The starting design is a 67-residue helical minibinder that lays its second and third helices against the strands and loops of the CUB domain of human Seizure protein 6 homolog. All structures and all verdicts on binding here come from computation, not experiment.

Target sequence: CSGEITDSAGVVLSPNWPEPYGRGQDCIWGVHVEEDKRIMLDIRVLRIGPGDVLTFYDGDDLTARVLGQYSGPRSHFKLFTSMADVTIQFQSDPGTSVLGYQQGFVIHFFEV

Starting design: MSPAELAAAYRRMRARLKELRRNPDQRPSQRELAEAAEVAIEADPRTPDGREKLELFREYFRRAEAQ

Backbone model:
Amino acid sequence: CSGEITDSAGVVLSPNWPEPYGRGQDCIWGVHVEEDKRIMLDIRVLRIGPGDVLTFYDGDDLTARVLGQYSGPRSHFKLFTSMADVTIQFQSDPGTSVLGYQQGFVIHFFEV
Amino acid sequence: MSPAELAAAYRRMRARLKELRRNPDQRPSQRELAEAAEVAIEADPRTPDGREKLELFREYFRRAEAQ
């Protein structure tokens, strides 16, 4: 559930999407576009549990500035990077879930 | 996407899946995966057609993830 993506447009999906993601995930994706360009992130679906965290870092690793950090469900929204890279981390609580269904997320990205 | 665009995207996903089954070293491109995801986002799991679309997308996505 991790990888590096060097494309001008594409998608990042939670593990097993459209099926629920598992417990104890720690997924890290890097998205890299042309150095004179930036990235628009179009978060089409975000349905994760309150103990699970999706973090966007404005840069090519986890030491970069946090662009946004989200738990729980959220309606469609967009983010824009200031760098030609974004690092996306999804962490799901390793404990036993008592809240049931968590569908995950669908993130489209576009070089801008 | 309009309904016509979604129908076309679904036909492309189906056709591509046949190709991927015959050529197991190939992977969907990021653009192909993003288009297929639009079909899956709009699929209604309560209908037979929607379930079929979701099942095909799952296979498509698994092939995109293969190492």

From binder helix 2, Q30, L33 and A34 gather around target V11, R31 reaches target S8, and E38, A40 and I41 cover the area around target R44 and W17. From helix 3, L54, F57, R58 and F61 lie along target L13, W17, P18 and E19. Each variant makes one or two swaps in the incumbent, the best design so far, and is compared with it.

## Variant 1: position 40

Swapping A to V at position 40 comes out far behind in the prediction. The helix 2 alanine rests against target W17, and with valine the binder has no dependable placement. A branched side chain may be too bulky beside that ring.

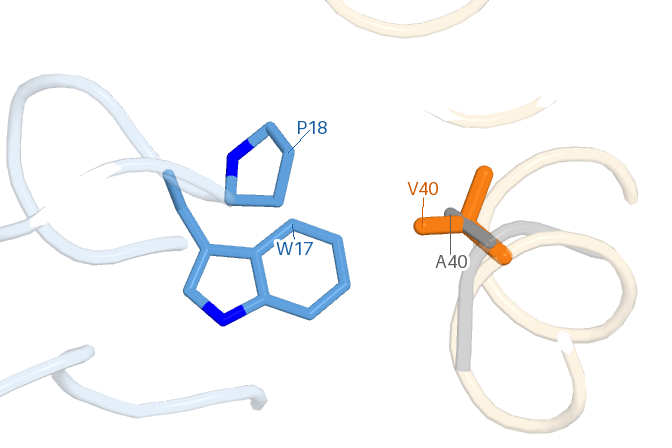
A to V at position 40 beside target W17 and P18, with the old side chain gray, the new one orange and target residues blue. Here and below, any dashes link polar atoms that lie close in one sampled model; the description keeps to bonds found in a majority of the models.

## Variant 2: position 58

With R to I at position 58, the design falls far behind. The helix 3 arginine lies against target P18 and forms a salt bridge with E19. Isoleucine puts a branched hydrocarbon near that acid and favors helices less, but the modelled complex is too uncertain to show what matters.

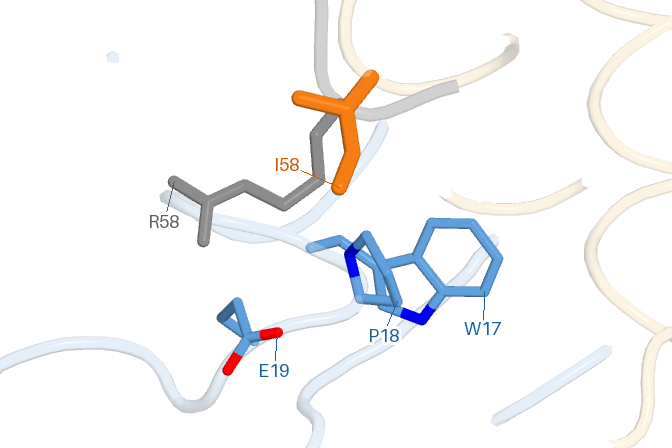
R to I at position 58, with target W17, P18 and E19.

## Variant 3: positions 30 and 33

Q to M at position 30 and L to K at position 33 together come out far behind. Binder Q30 touches target I5, D7 and G10 and hydrogen-bonds to the V11 backbone, while binder L33 covers target V11 and L13. No clear docking emerges; losing the amide or bringing a charge onto hydrophobic surface could each be responsible.

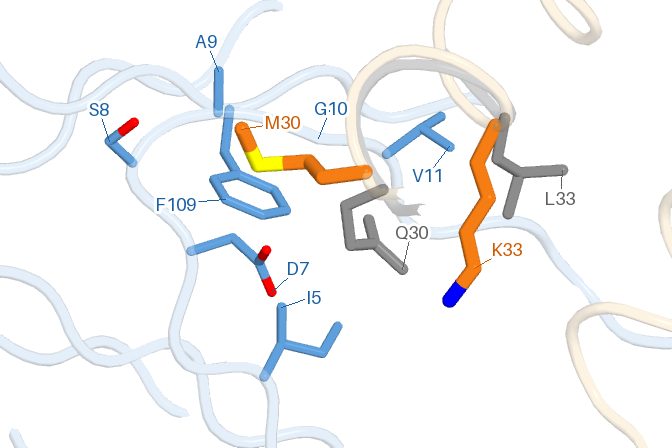
Q to M at position 30 and L to K at position 33, overlaid on the earlier pose near target I5, D7 and V11.

## Variant 4: positions 30 and 33

Pairing Q to M at position 30 with L to W at position 33 also lands far behind, without a settled binding mode. Tryptophan keeps position 33 hydrophobic but may crowd target V11 and L13, and methionine again cannot reproduce the glutamine's hydrogen bond.

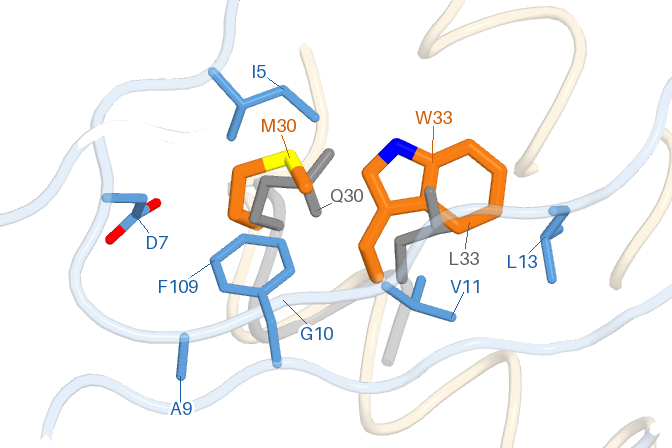
Q to M at position 30 and L to W at position 33, near target I5, V11 and L13.

## Variant 5: position 61

F to Y at position 61 comes out about level in the prediction. The helix 3 phenylalanine contacts target L13 and W17. Tyrosine keeps L13 and hydrogen-bonds to its backbone but gives up W17, apparently an even trade. The incumbent stands.

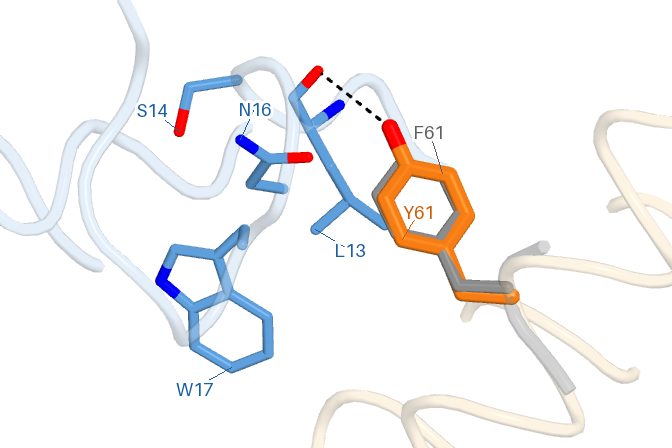
F to Y at position 61, with target L13, S14 and W17.

## Variant 6: positions 30 and 61

Combining Q to S at position 30 with F to L at position 61 puts the design far behind. Its placement is unreliable, but serine may be too short to reach the target V11 backbone, and leucine offers less surface to target L13 and W17.

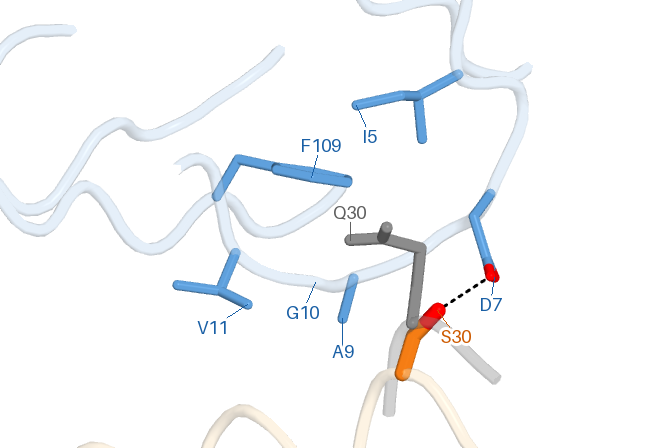
Q to S at position 30, with target I5, D7, G10 and V11.

## Variant 7: positions 30 and 61

Q to E at position 30 plus F to V at position 61 comes out far behind, with no well-defined complex. Glutamate lacks the amide's hydrogen-bond donor and brings negative charge near target D7, while valine removes the ring that meets target W17. Their effects cannot be separated.

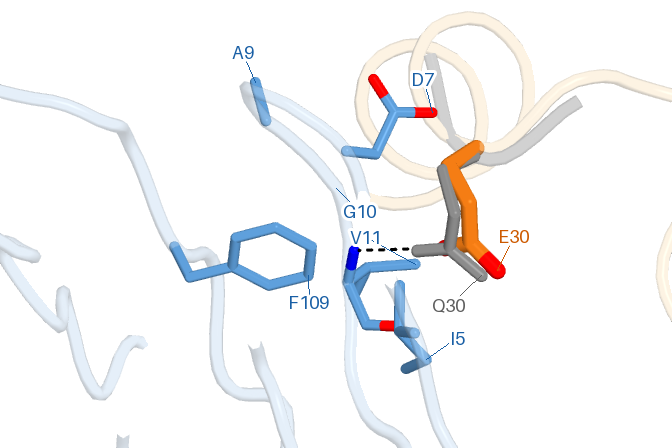
Q to E at position 30, with target I5, D7, G10 and V11.

## Variant 8: position 54

The prediction places L to I at position 54 far behind. The helix 3 leucine leans on target P18, and its isomer yields no trustworthy pose. Since size and hydrophobicity hardly change, branching next to the backbone is a plausible cause.

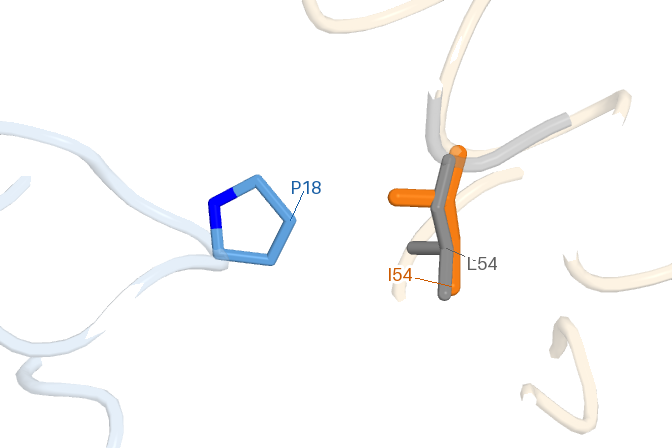
L to I at position 54, beside target P18.

## Variant 9: positions 33 and 41

L to F at position 33 with I to A at position 41 finishes far behind, and the docking is unresolved. Binder I41 spans target W17, R44 and V106, so alanine may leave a hollow. Phenylalanine might also fit poorly over target V11 and L13.

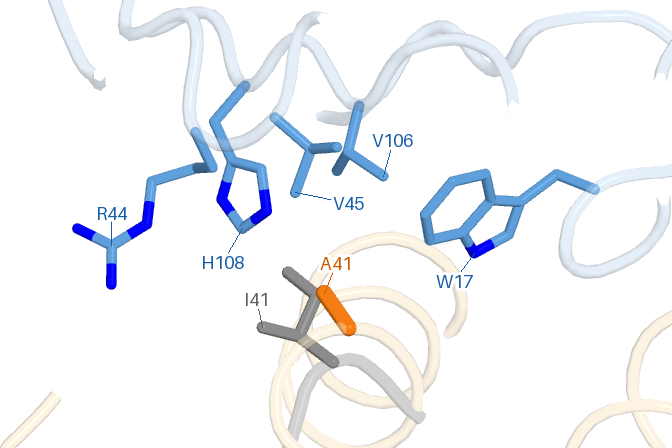
I to A at position 41, among target W17, R44 and V106.

## Variant 10: position 37

A to T at position 37 comes out behind. The helix 2 alanine only grazes target W17 and H108, whereas threonine presses on target V11, W17 and V106. Binder R31 gains target A9, but binder L33 and A34 lose target V11, and binder R58 loses target P18. The added bulk seems to lift neighboring contacts away.

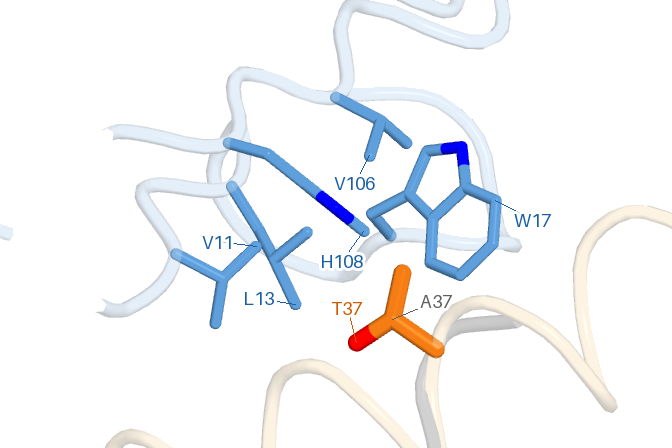
A to T at position 37, among target V11, W17, V106 and H108.

## Variant 11: positions 38 and 58

With E to Q at position 38 and R to Y at position 58, the design trails far behind. Binder E38 touches target H108 and pairs with R44, while binder R58 pairs with target E19. The swaps remove both binder charges and add a bulky ring; without a credible pose, the cause stays open.

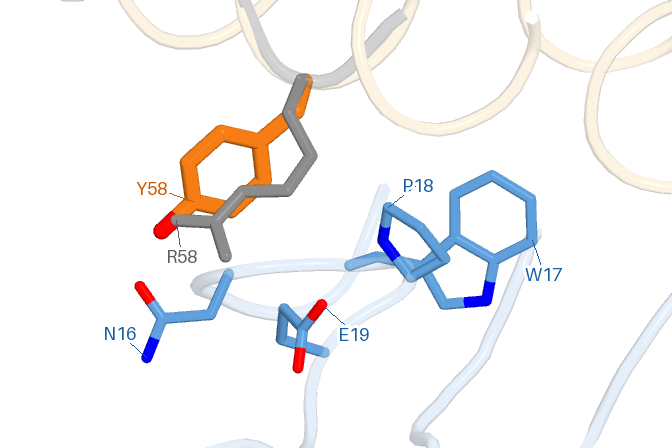
R to Y at position 58, overlaid on the earlier pose near target W17, P18 and E19.

## Variant 12: positions 31 and 58

R to Q at position 31 alongside R to L at position 58 comes out far behind, its placement uncertain. The shorter glutamine may miss the hydrogen bond that binder R31 makes to target S8. Leucine, like isoleucine earlier, may be ill suited beside target E19.

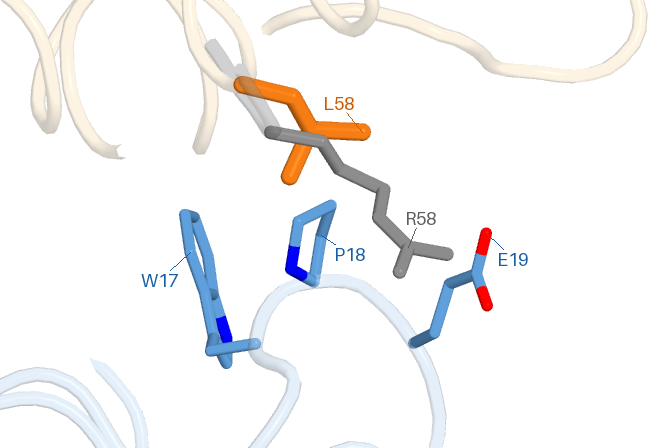
R to L at position 58, with target W17, P18 and E19.

## Variant 13: positions 7 and 58

A to D at position 7 with R to G at position 58 comes out ahead in the prediction, and both swaps enter the incumbent. Position 7, in helix 1, has no lasting target contact either way. Glycine gives up the salt bridge to target E19 and merely brushes P18, and binder I41 loses target W17. These contacts do not explain the gain, and neither swap can be credited alone.

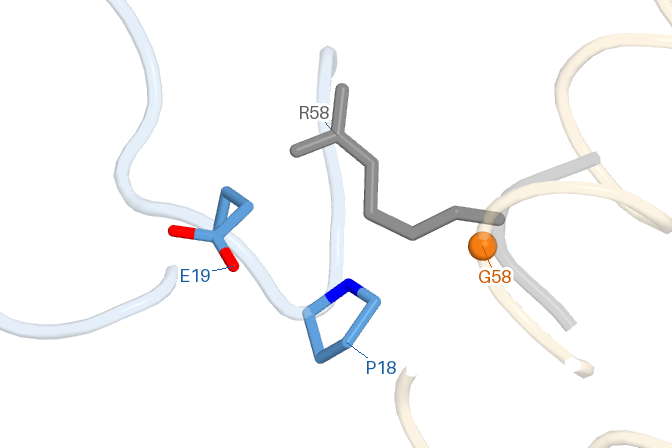
R to G at position 58, with target P18 and E19.

## Variant 14: position 61

Swapping F to R at position 61 moves the design ahead and is carried forward. Arginine still lies on target L13, but replaces ring packing against W17 with hydrogen bonds to the target backbone at S14 and W17. Its long stem and polar tip probably suit a site where a hydrophobic side chain adjoins exposed backbone. Elsewhere, binder R31 gains target A9, binder E38 hydrogen-bonds to target H108 and binder I41 recovers target W17, while binder L33 loses target L13.

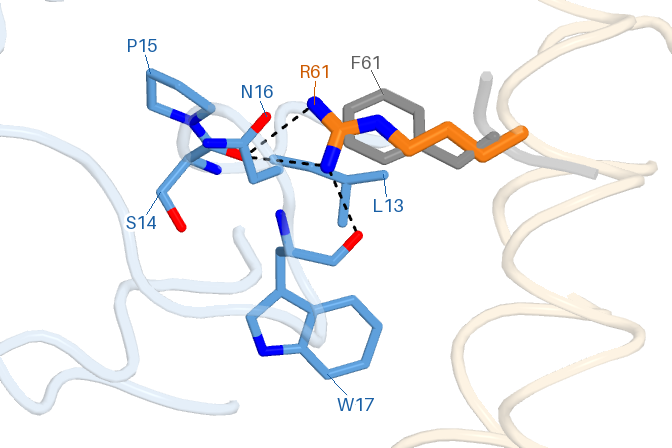
F to R at position 61, with target L13, S14 and W17.

## Variant 15: position 38

E to S at position 38 comes out ahead, giving a new incumbent. Glutamate's salt bridge to target R44 and its contacts with H108 give way to a serine hydrogen bond with R44, and the backbone of binder A34 now bonds to target H108. A smaller polar residue may let helix 2 seat more comfortably on the strands.

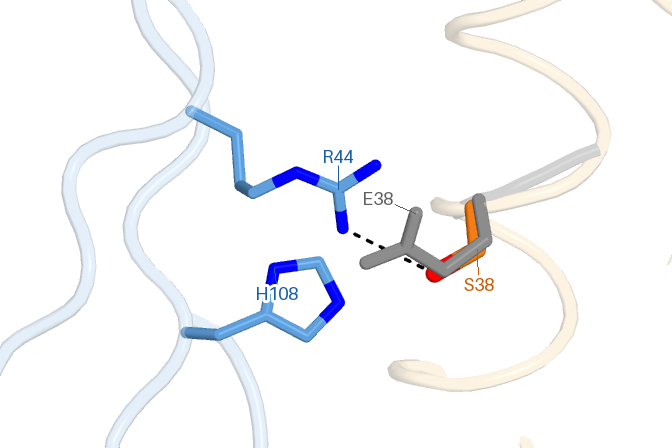
E to S at position 38, with target R44 and H108.

## Variant 16: position 64

A to V at position 64 falls behind in the prediction. Neither residue holds a target contact, so the interface offers no explanation. Valine's weaker helix preference could unsettle the end of helix 3.

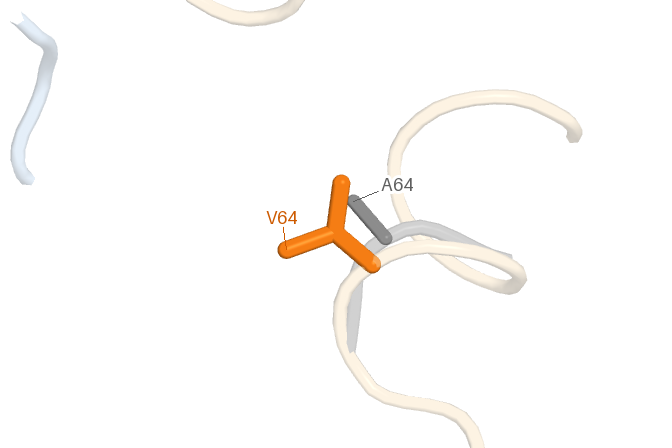
A to V at position 64, with no target residue near enough to draw.

## Variant 17: positions 53 and 64

K to F at position 53 together with A to V at position 64 comes out far behind. Neither helix 3 position steadily engages the target, before or after. The deficit exceeds that of valine alone, suggesting a further cost from phenylalanine, perhaps through the binder's own fold.

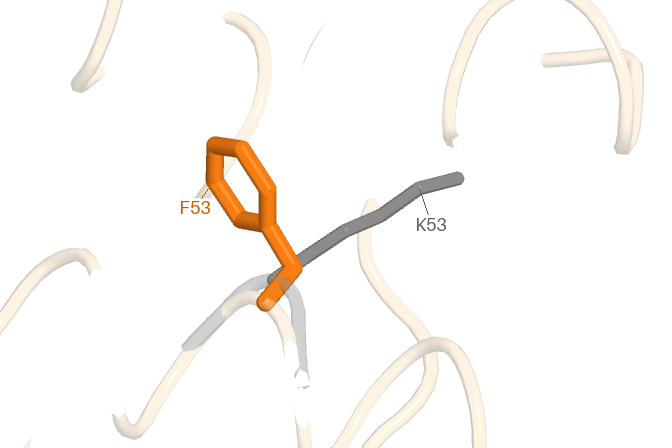
K to F at position 53, with no target residue near enough to draw.

## Variant 18: position 58

G to R at position 58 comes out roughly level, so glycine stays. Glycine has no persistent target contact in the incumbent, and arginine restores both the packing against target P18 and the salt bridge to E19. In this background, those contacts appear to add little.

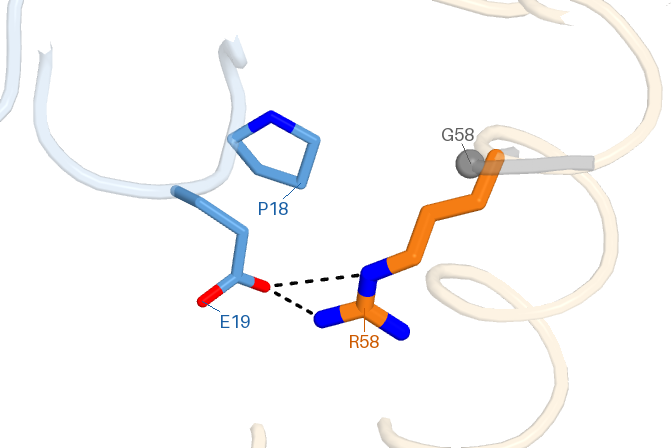
G to R at position 58, with target P18 and E19.

## The final design and what the target favors

The best design is variant 15, which comes out far ahead of the start in the prediction and has a confidently modelled interface. It carries A to D at position 7, E to S at position 38, R to G at position 58 and F to R at position 61.

Final design: MSPAELDAAYRRMRARLKELRRNPDQRPSQRELAEAASVAIEADPRTPDGREKLELFGEYRRRAEAQ

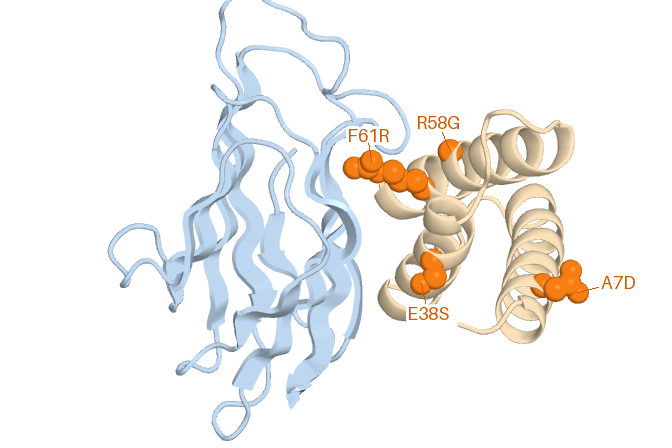
The whole final complex, with the target pale blue, the binder pale orange and side chains that differ from the start as orange spheres.

The predictions favor a closely fitted hydrophobic center. Binder L33 and A34 cover target V11, binder A40 and I41 meet target W17, and binder L54 and F57 rest on target P18. Single swaps support small alanines at 37 and 40 and leucine at 54. The case for binder Q30, R31, L33 and I41 rests on contacts and paired swaps, and that for A34 and F57 on contacts alone.

Around this center, the predictions favor hydrogen bonds: glutamine at 30 and arginine at 61 to the target backbone, arginine at 31 to target S8, and serine at 38 to target R44. The salt bridges to target R44 and E19 appear dispensable, and position 58 accepts glycine or arginine. The swaps to avoid are those that branch next to the helix backbone, which come out behind at 37, 40, 54, 58 and 64, and probably also large hydrophobic residues at 53 and 58.